Scientist: A loop tyrosine stands out at this site, with residues from both CDR2 and CDR3 of our nanobody gathered around it. It belongs to the target, an S1 RNA-binding domain-containing protein from Tenacibaculum.

The target sequence is: MTNKRTIANWEKLKLEIQIGDILYGEVFKVEPYGVYVDINKDFYGIVLAPYIGKRNISLDEFPKLGEKLKVMVIHFSEFNGEFTYVSLSMKKDDIH

The starting nanobody is: QVQLVESGGGSVQAGGSLRLSCAASGTTSSVKIYGWFRQAPGKEREGVAALLLPIGEPYYADSVKGRFTVSLDNAKNTVYLQMNSLKPEDTALYYCAATDSLTTDFLDVSSYNYWGQGTQVTVSA

Here is the predicted structure of the unmutated complex.
Amino acid sequence: MTNKRTIANWEKLKLEIQIGDILYGEVFKVEPYGVYVDINKDFYGIVLAPYIGKRNISLDEFPKLGEKLKVMVIHFSEFNGEFTYVSLSMKKDDIH
Amino acid sequence: QVQLVESGGGSVQAGGSLRLSCAASGTTSSVKIYGWFRQAPGKEREGVAALLLPIGEPYYADSVKGRFTVSLDNAKNTVYLQMNSLKPEDTALYYCAATDSLTTDFLDVSSYNYWGQGTQVTVSA
């Protein structure tokens, strides 16, 4: 299988989308700290819990597996170069 | 058991910078989140920054976003808080904290199990 999560493809992605862009994606993984979103790119996104609605949001209020989301790109997460994803928000003020 | 020791506090004029360090020891491999908190006189302890280790993501209080940066040196088991563009309102006793549990609120005092003794930061006008 060809690994599409390469440095070259990450740099290409950063040319294709920008901070503030609105994307649509589907939740494929739910964790206490946030939800993972398939955005139809070589890299996935994550909506951290405080970016779902409010800082102290409960797990019961998280989007569910398979739910389709409207999201906004808030930054490109490249921590230590090892864990690479698009950071997303679904807060009402961000996705209007 | 995780032990945390802060250092790097001091006095600085407004607009200046300081870097705080938090040396972690003990069962640090179990830590999921490192946090920085602060407490000004007469106020409650508040969350400043967190580093979410499962995904390497920092999270910041709105009051410090863009000015403060949290980072981790794995080789030294040391967490840093780089504080730039300091304001008198940043004056406080700063605490390093850690938790071995995942949580939905990264800046909640009650989410953290392990605490350092604190290091004083004083910002004069």
């Amino acid at each position: 299988m060809t690994n599409k999560r390469t440095i070259a493809n990450w740099e290409k992605l950063k040319l294709e989308i920008q901070i503030g862009d609105i994307l649509y994606g589907e939740v494929f993984k739910v964790e206490p700290y946030g939800v993972y979103v398939d955005i139809n790119k070589d890299f996935y996104g994550i909506v951290l819990a405080p970016y779902i609605g409010k800082r102290n949001i409960s797990l019961d209020e998280f989007p569910k597996l398979g739910e389709k989301l409207k999201v906004m790109v808030i930054h490109f997460s490249e921590f230590n170069g090892e864990f690479t994803y698009v950071s997303l928000s679904m807060k009402k003020d961000d996705i209007h | 058991q995780v032990q945390l020791v802060e250092s790097g506090g001091g006095s600085v004029q407004a607009g200046g910078s300081l870097r705080l360090s938090c040396a972690a020891s003990g069962t640090t491999s179990s830590v999921k989140i490192y946090g920085w908190f602060r407490q000004a006189p007469g106020k409650e302890r508040e969350g400043v920054a967190a580093l979410l280790l499962p995904i390497g993501e920092p999270y910041y209080a709105d009051s410090v976003k863009g000015r403060f940066t949290v980072s981790l040196d794995n080789a030294k088991n040391t967490v840093y808080l780089q504080m730039n563009s300091l304001k008198p309102e940043d004056t406080a006793l700063y605490y390093c904290a850690a938790t071995d549990s995942l949580t939905t609120d990264f800046l909640d005092v009650s989410s953290y199990n392990y605490w350092g003794q604190g290091t004083q930061v004083t910002v004069s006008a």

Colleague: That is target Tyr33, numbering sequentially along each chain rather than by an antibody convention. All the structures and binding outcomes we discuss are computed, not measured.

Scientist: What does Ile55Gly, in the nanobody's CDR2, do?

Colleague: Predicted binding is greatly reduced. Ile55 rests against target Tyr33, Ile46 and Tyr85, and glycine has no side chain to cover that hydrophobic patch. This probably explains the loss, though the mutant cannot be placed reliably on the target.

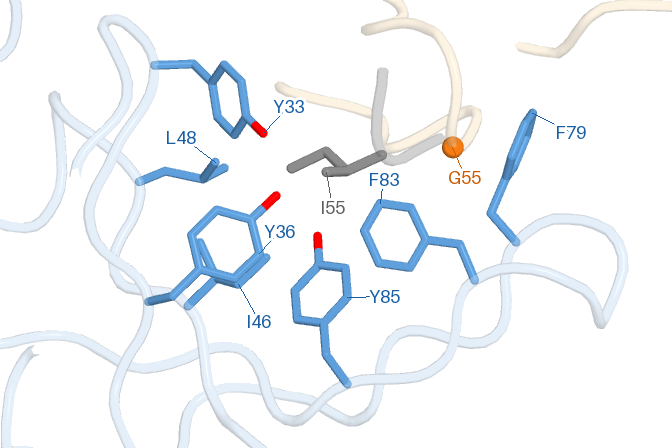
Ile55Gly is overlaid on the earlier design's pose, with the old residue gray, the new one orange and target residues, including Tyr33, Ile46 and Tyr85, blue. In every panel, a dashed line is a polar contact in that particular model; the text counts only contacts that most of the models share.

Scientist: And Leu52Gly, in the same loop?

Colleague: It also ranks far worse. Leu52 lies against target Tyr33, whereas the mutant yields no dependable binding arrangement. A nonpolar side chain here may help seat the loop.

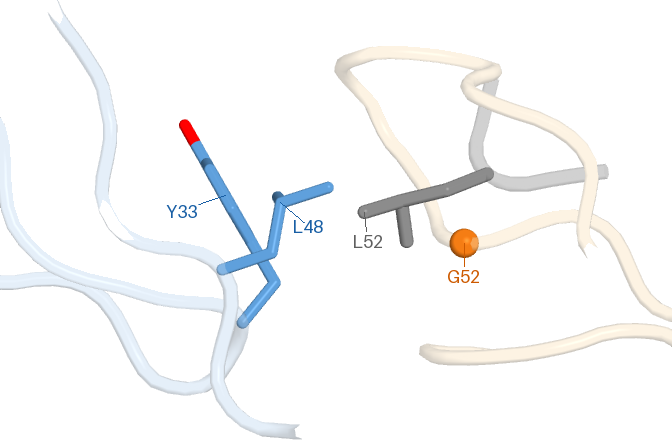
Leu52Gly is shown with target Tyr33 and Leu48.

Scientist: What about Leu51Arg, next door?

Colleague: Predicted binding is essentially unchanged. Neither residue keeps a consistent contact with the target, which may be why the added charge is tolerated. Leu51 stays.

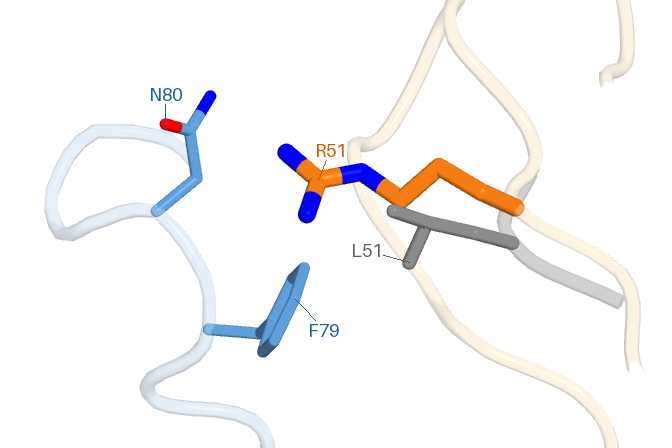
Leu51Arg is shown with target Phe79 and Asn80.

Scientist: How does Ile55Thr fare?

Colleague: It ranks about level and is not kept. Threonine still meets target Tyr33 and Ile46 but not Tyr85. Binder Glu57 also loses Tyr85, and binder Asp105 leaves target Asn56. Threonine branches at its beta carbon as isoleucine does, so its shape may make up for its polarity.

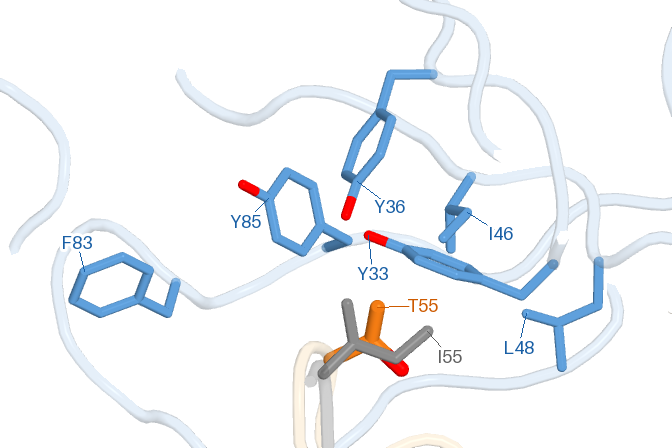
Ile55Thr appears with target Tyr33, Ile46 and Tyr85.

Scientist: Further along CDR2, what happens with Tyr59Ile?

Colleague: Predicted affinity falls sharply. Tyr59 sits against target Pro50 and Tyr51, and a shorter, branched side chain probably cannot replace its flat ring. The mutant's position is too uncertain to describe new contacts.

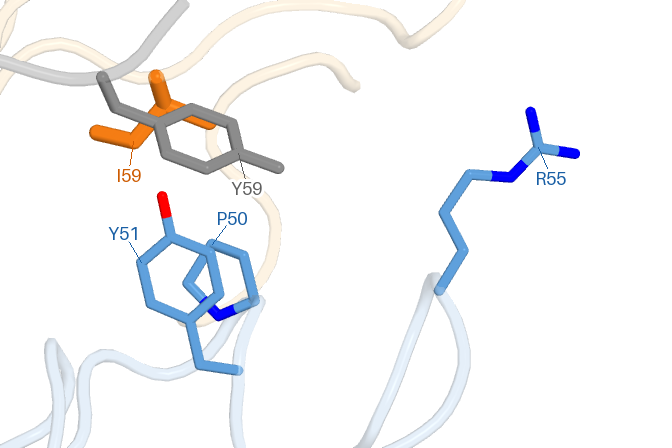
Tyr59Ile appears with target Pro50, Tyr51 and Arg55.

Scientist: And Leu107Phe, in CDR3?

Colleague: Predicted binding is improved, so this becomes the parent sequence on which further mutations are made. Both residues contact target Arg55, but an aromatic face may suit arginine's flat, positive group better. Binder Leu52 also shifts from target Tyr33 to Leu48.

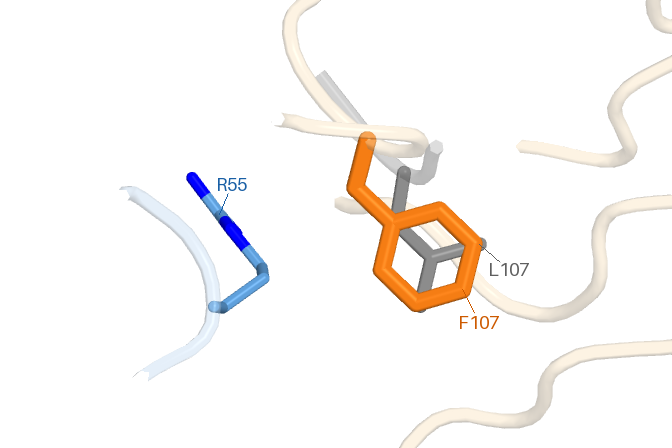
Leu107Phe is drawn with target Arg55.

Scientist: What does Tyr59Asp do in CDR2?

Colleague: It comes out far behind in the prediction. Aspartate keeps target Pro50 and forms a salt bridge to Arg55, but loses Tyr51, while binder Asp105 gives up its own bridge to that arginine. New hydrogen bonds elsewhere do not compensate. Together with the isoleucine mutant, this suggests the ring matters.

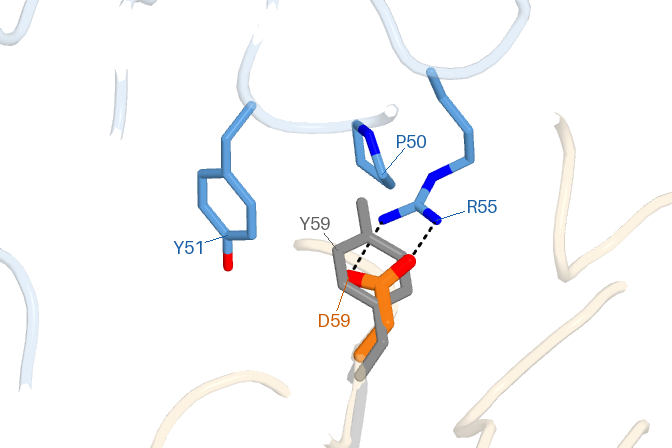
Tyr59Asp is shown with target Pro50, Tyr51 and Arg55.

Scientist: What if Leu52Ile and Pro58Ala come together in CDR2?

Colleague: The pair ranks better, and both enter the parent sequence. Ile52 touches target Tyr33 where leucine touches Leu48, and the backbone of binder Ile55 gains a hydrogen bond to target Tyr85. Position 58 has no lasting target contact either way, but removing proline could alter the loop, so this mutant alone cannot divide the credit.

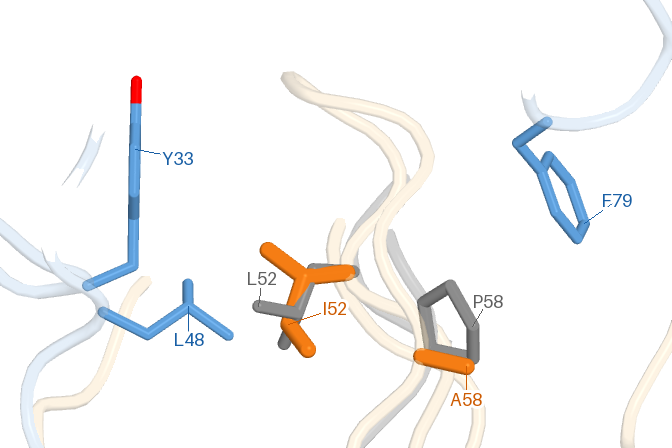
Leu52Ile and Pro58Ala appear with target Tyr33, Leu48 and Phe79.

Scientist: How about Thr103Lys in CDR3?

Colleague: The predicted effect is neutral, and Thr103 stays. Either residue only grazes target Pro32 and Tyr33, so there seems little to gain or lose.

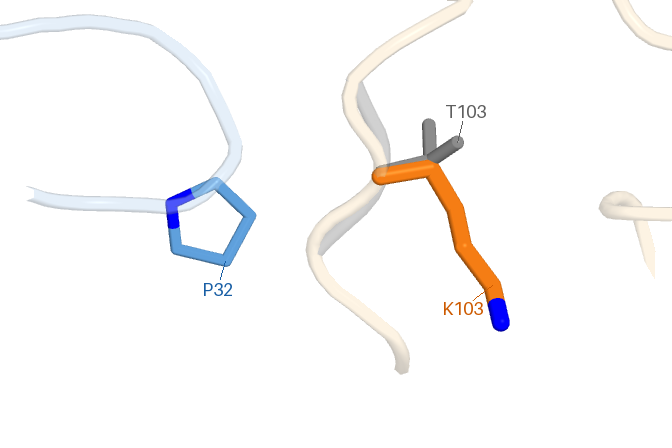
Thr103Lys is drawn with target Pro32.

Scientist: And Leu102Ile beside it?

Colleague: Predicted binding is reduced. Both isomers lie against target Pro32 and Tyr33, so the contacts do not explain the difference.

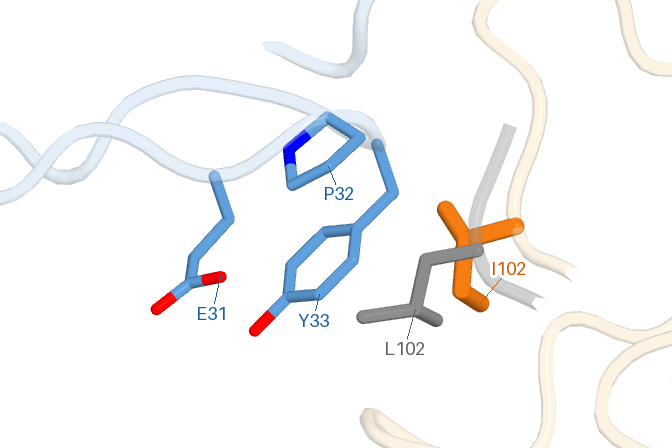
Leu102Ile is shown with target Glu31, Pro32 and Tyr33.

Scientist: What comes of Phe107Asp?

Colleague: The predicted effect is strongly negative. Phe107 offers target Arg55 its ring and a backbone hydrogen bond, and aspartate trades these for a salt bridge. Although binder Lys65 gains a hydrogen bond to target Tyr51, binder Pro54 loses target Tyr33, Thr104 loses target Leu59, and Ile55 loses its backbone bond. Covering this arginine with a nonpolar group seems worth more here than matching its charge.

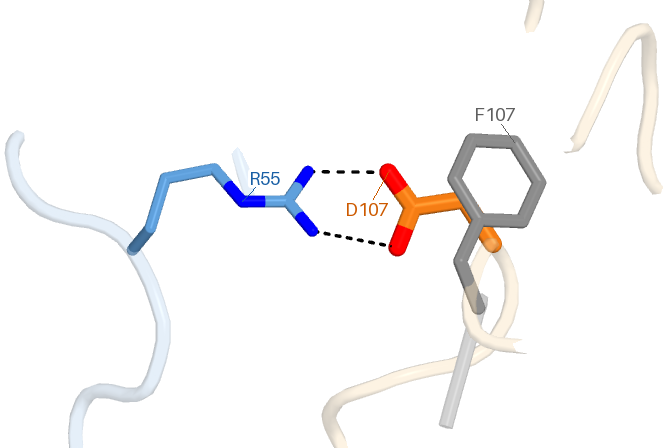
Phe107Asp appears with target Arg55.

Scientist: And Thr104Lys with Asp105Arg, both in CDR3?

Colleague: That mutant ranks far worse. Lysine retains threonine's contacts with target Leu59, Phe62 and the Ile57 backbone. Arginine hydrogen-bonds to target Asn56, but aspartate's salt bridge to target Arg55 is gone, as is the packing of binder Phe107 there. CDR2 loses hydrogen bonds too. Repulsion from Arg55 is plausible, though neither mutation can be blamed alone.

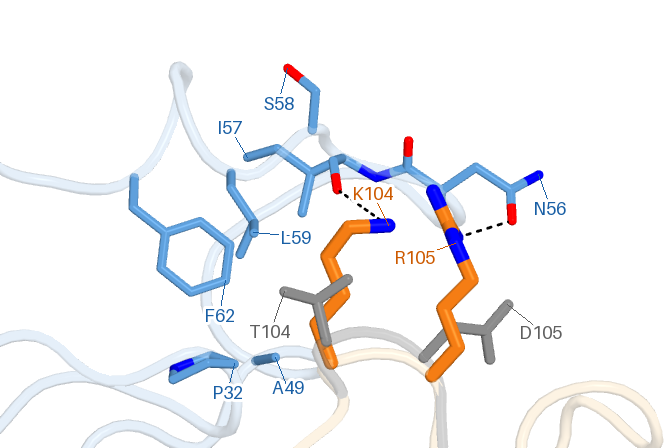
Thr104Lys and Asp105Arg are shown with target Pro32, Asn56, Ile57, Leu59 and Phe62.

Scientist: Back in CDR2, what does Ile55Tyr do?

Colleague: Predicted affinity falls steeply. Tyrosine keeps target Tyr85 but loses Tyr33 and Ile46. Binder Pro54 also leaves Tyr33, and binder Glu57 loses hydrogen bonds to target His75 and Tyr85. The ring is probably too bulky and displaces the loop.

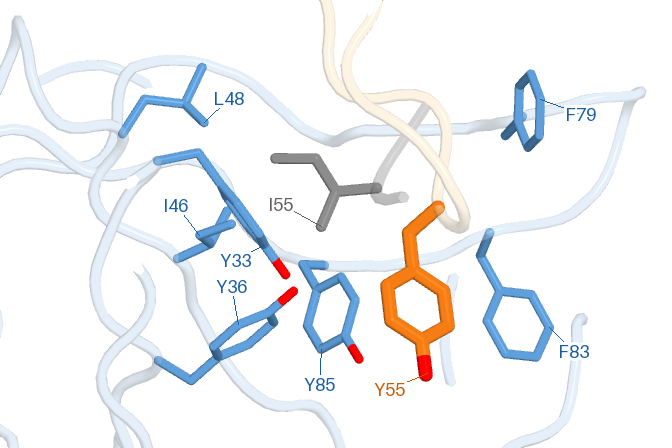
Ile55Tyr is drawn with target Tyr33, Ile46 and Tyr85.

Scientist: What about Pro54Glu in CDR2 with Leu102Val in CDR3?

Colleague: Predicted binding is about unchanged, and neither is carried forward. Glu54 still meets target Tyr33, and Val102 still meets target Pro32 and Tyr33. Both mutations may be tolerated, or their effects may cancel.

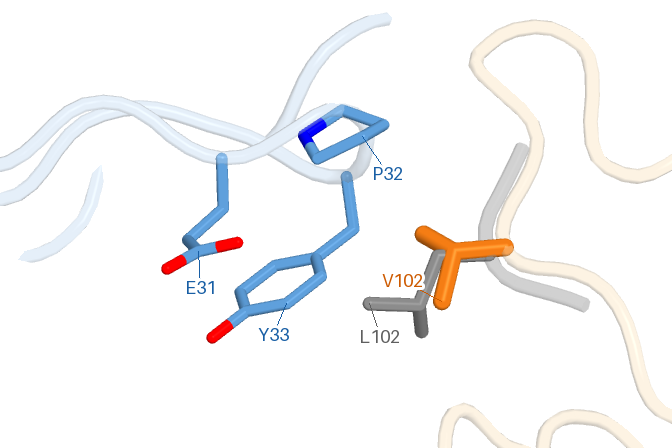
Leu102Val appears with target Glu31, Pro32 and Tyr33.

Scientist: How does Ile55Val compare?

Colleague: It comes out ahead in the prediction and joins the parent sequence. Valine keeps target Tyr33, Ile46 and Tyr85 and adds Tyr36, though the backbone bond to Tyr85 goes. Binder Leu53 now reaches target Phe79, and binder Glu57 hydrogen-bonds to target Ser87 instead of Tyr85. A slightly smaller, still branched and nonpolar residue may let the loop settle more snugly.

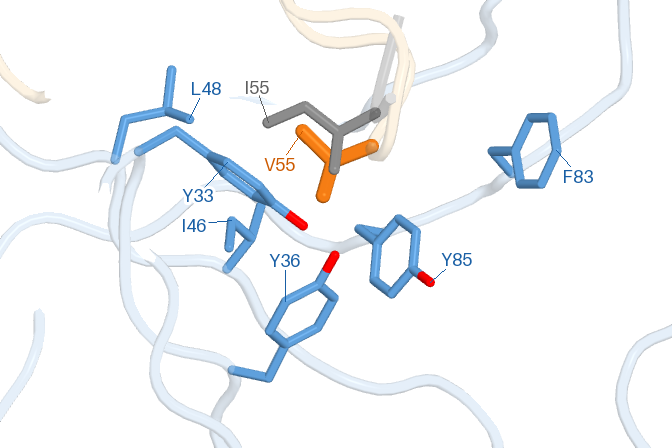
Ile55Val is shown with target Tyr33, Tyr36, Ile46 and Tyr85.

Scientist: And the neighbouring Gly56Ala?

Colleague: It ranks worse. Glycine only brushes target Ser77 and Phe79. Alanine presses against Phe79, but binder Leu53 loses that contact, so the added methyl may crowd out a more useful interaction.

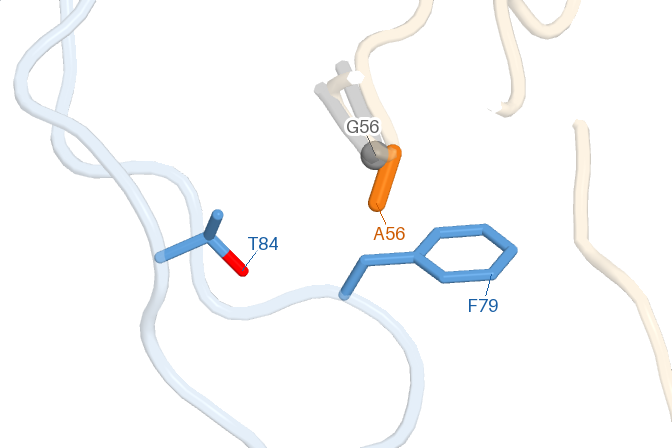
Gly56Ala is drawn with target Phe79 and Thr84.

Scientist: What is the effect of Pro54Trp?

Colleague: Predicted binding is much reduced. Tryptophan contacts target Tyr33 as proline does, but binder Ile52 no longer reaches it. Since glutamate is accommodated in the earlier pair, the likely problem is bulk rather than a strict need for proline.

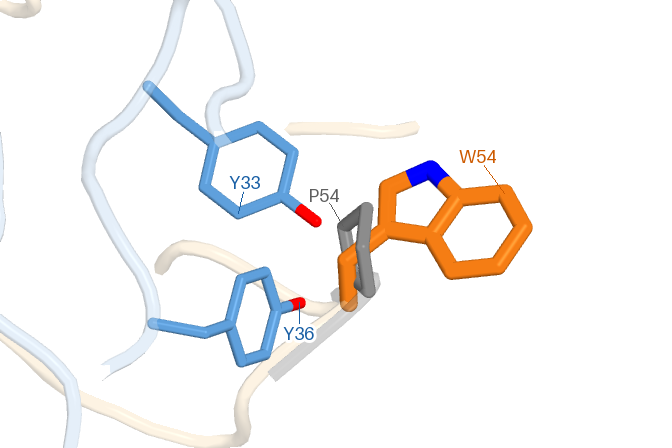
Pro54Trp appears with target Tyr33 and Tyr36.

Scientist: And Ile52Leu, restoring the original residue?

Colleague: It ranks far worse, so Ile52 stays. Leucine contacts target Leu48 instead of Tyr33. Binder Glu57 regains target Tyr85 but loses Leu48, while binder Leu53 and Val55 lose target Phe79 and Tyr36, respectively. This isolates a benefit of isoleucine in the current parent sequence, perhaps because its shape positions the whole loop.

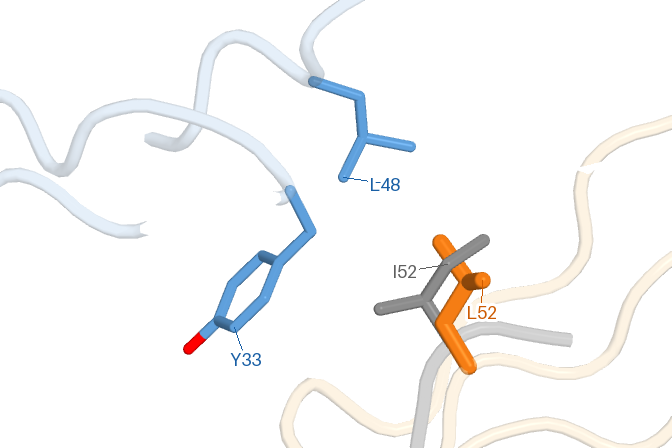
Ile52Leu is shown with target Tyr33 and Leu48.

Scientist: Which design is best overall?

Colleague: The one carrying Leu52Ile, Ile55Val, Pro58Ala and Leu107Phe. It ranks far better than the start, and its interface is predicted with confidence.

Its sequence is: QVQLVESGGGSVQAGGSLRLSCAASGTTSSVKIYGWFRQAPGKEREGVAALILPVGEAYYADSVKGRFTVSLDNAKNTVYLQMNSLKPEDTALYYCAATDSLTTDFFDVSSYNYWGQGTQVTVSA

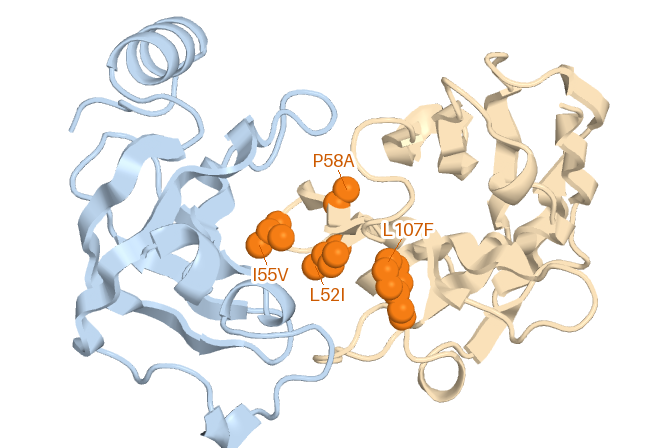
The final complex shows the target in pale blue, the binder in pale orange and the side chains that differ from the start as orange spheres.

Scientist: So what does this target want from a binder?

Colleague: The predictions favor closely fitted nonpolar residues around target Tyr33: isoleucine at binder position 52 and a compact, beta-branched residue, preferably valine, at 55. Binder Pro54 and Leu102 share that surface, glycine is preferred to alanine at 56, and tyrosine at 59 covers target Pro50 and Tyr51. At target Arg55, they favor an aromatic ring from binder position 107 alongside the salt bridge from Asp105. Binder Phe106 adds packing, and Glu57 hydrogen-bonds to target His75, Ser77 and Ser87, though no mutant tests either position.

On the binder, the predictions argue against glycine at 52 or 55, large rings at 54 or 55, and paired positive charges at 104 and 105. They also disfavor giving up the ring at 59 or 107, even when a new salt bridge forms in its place.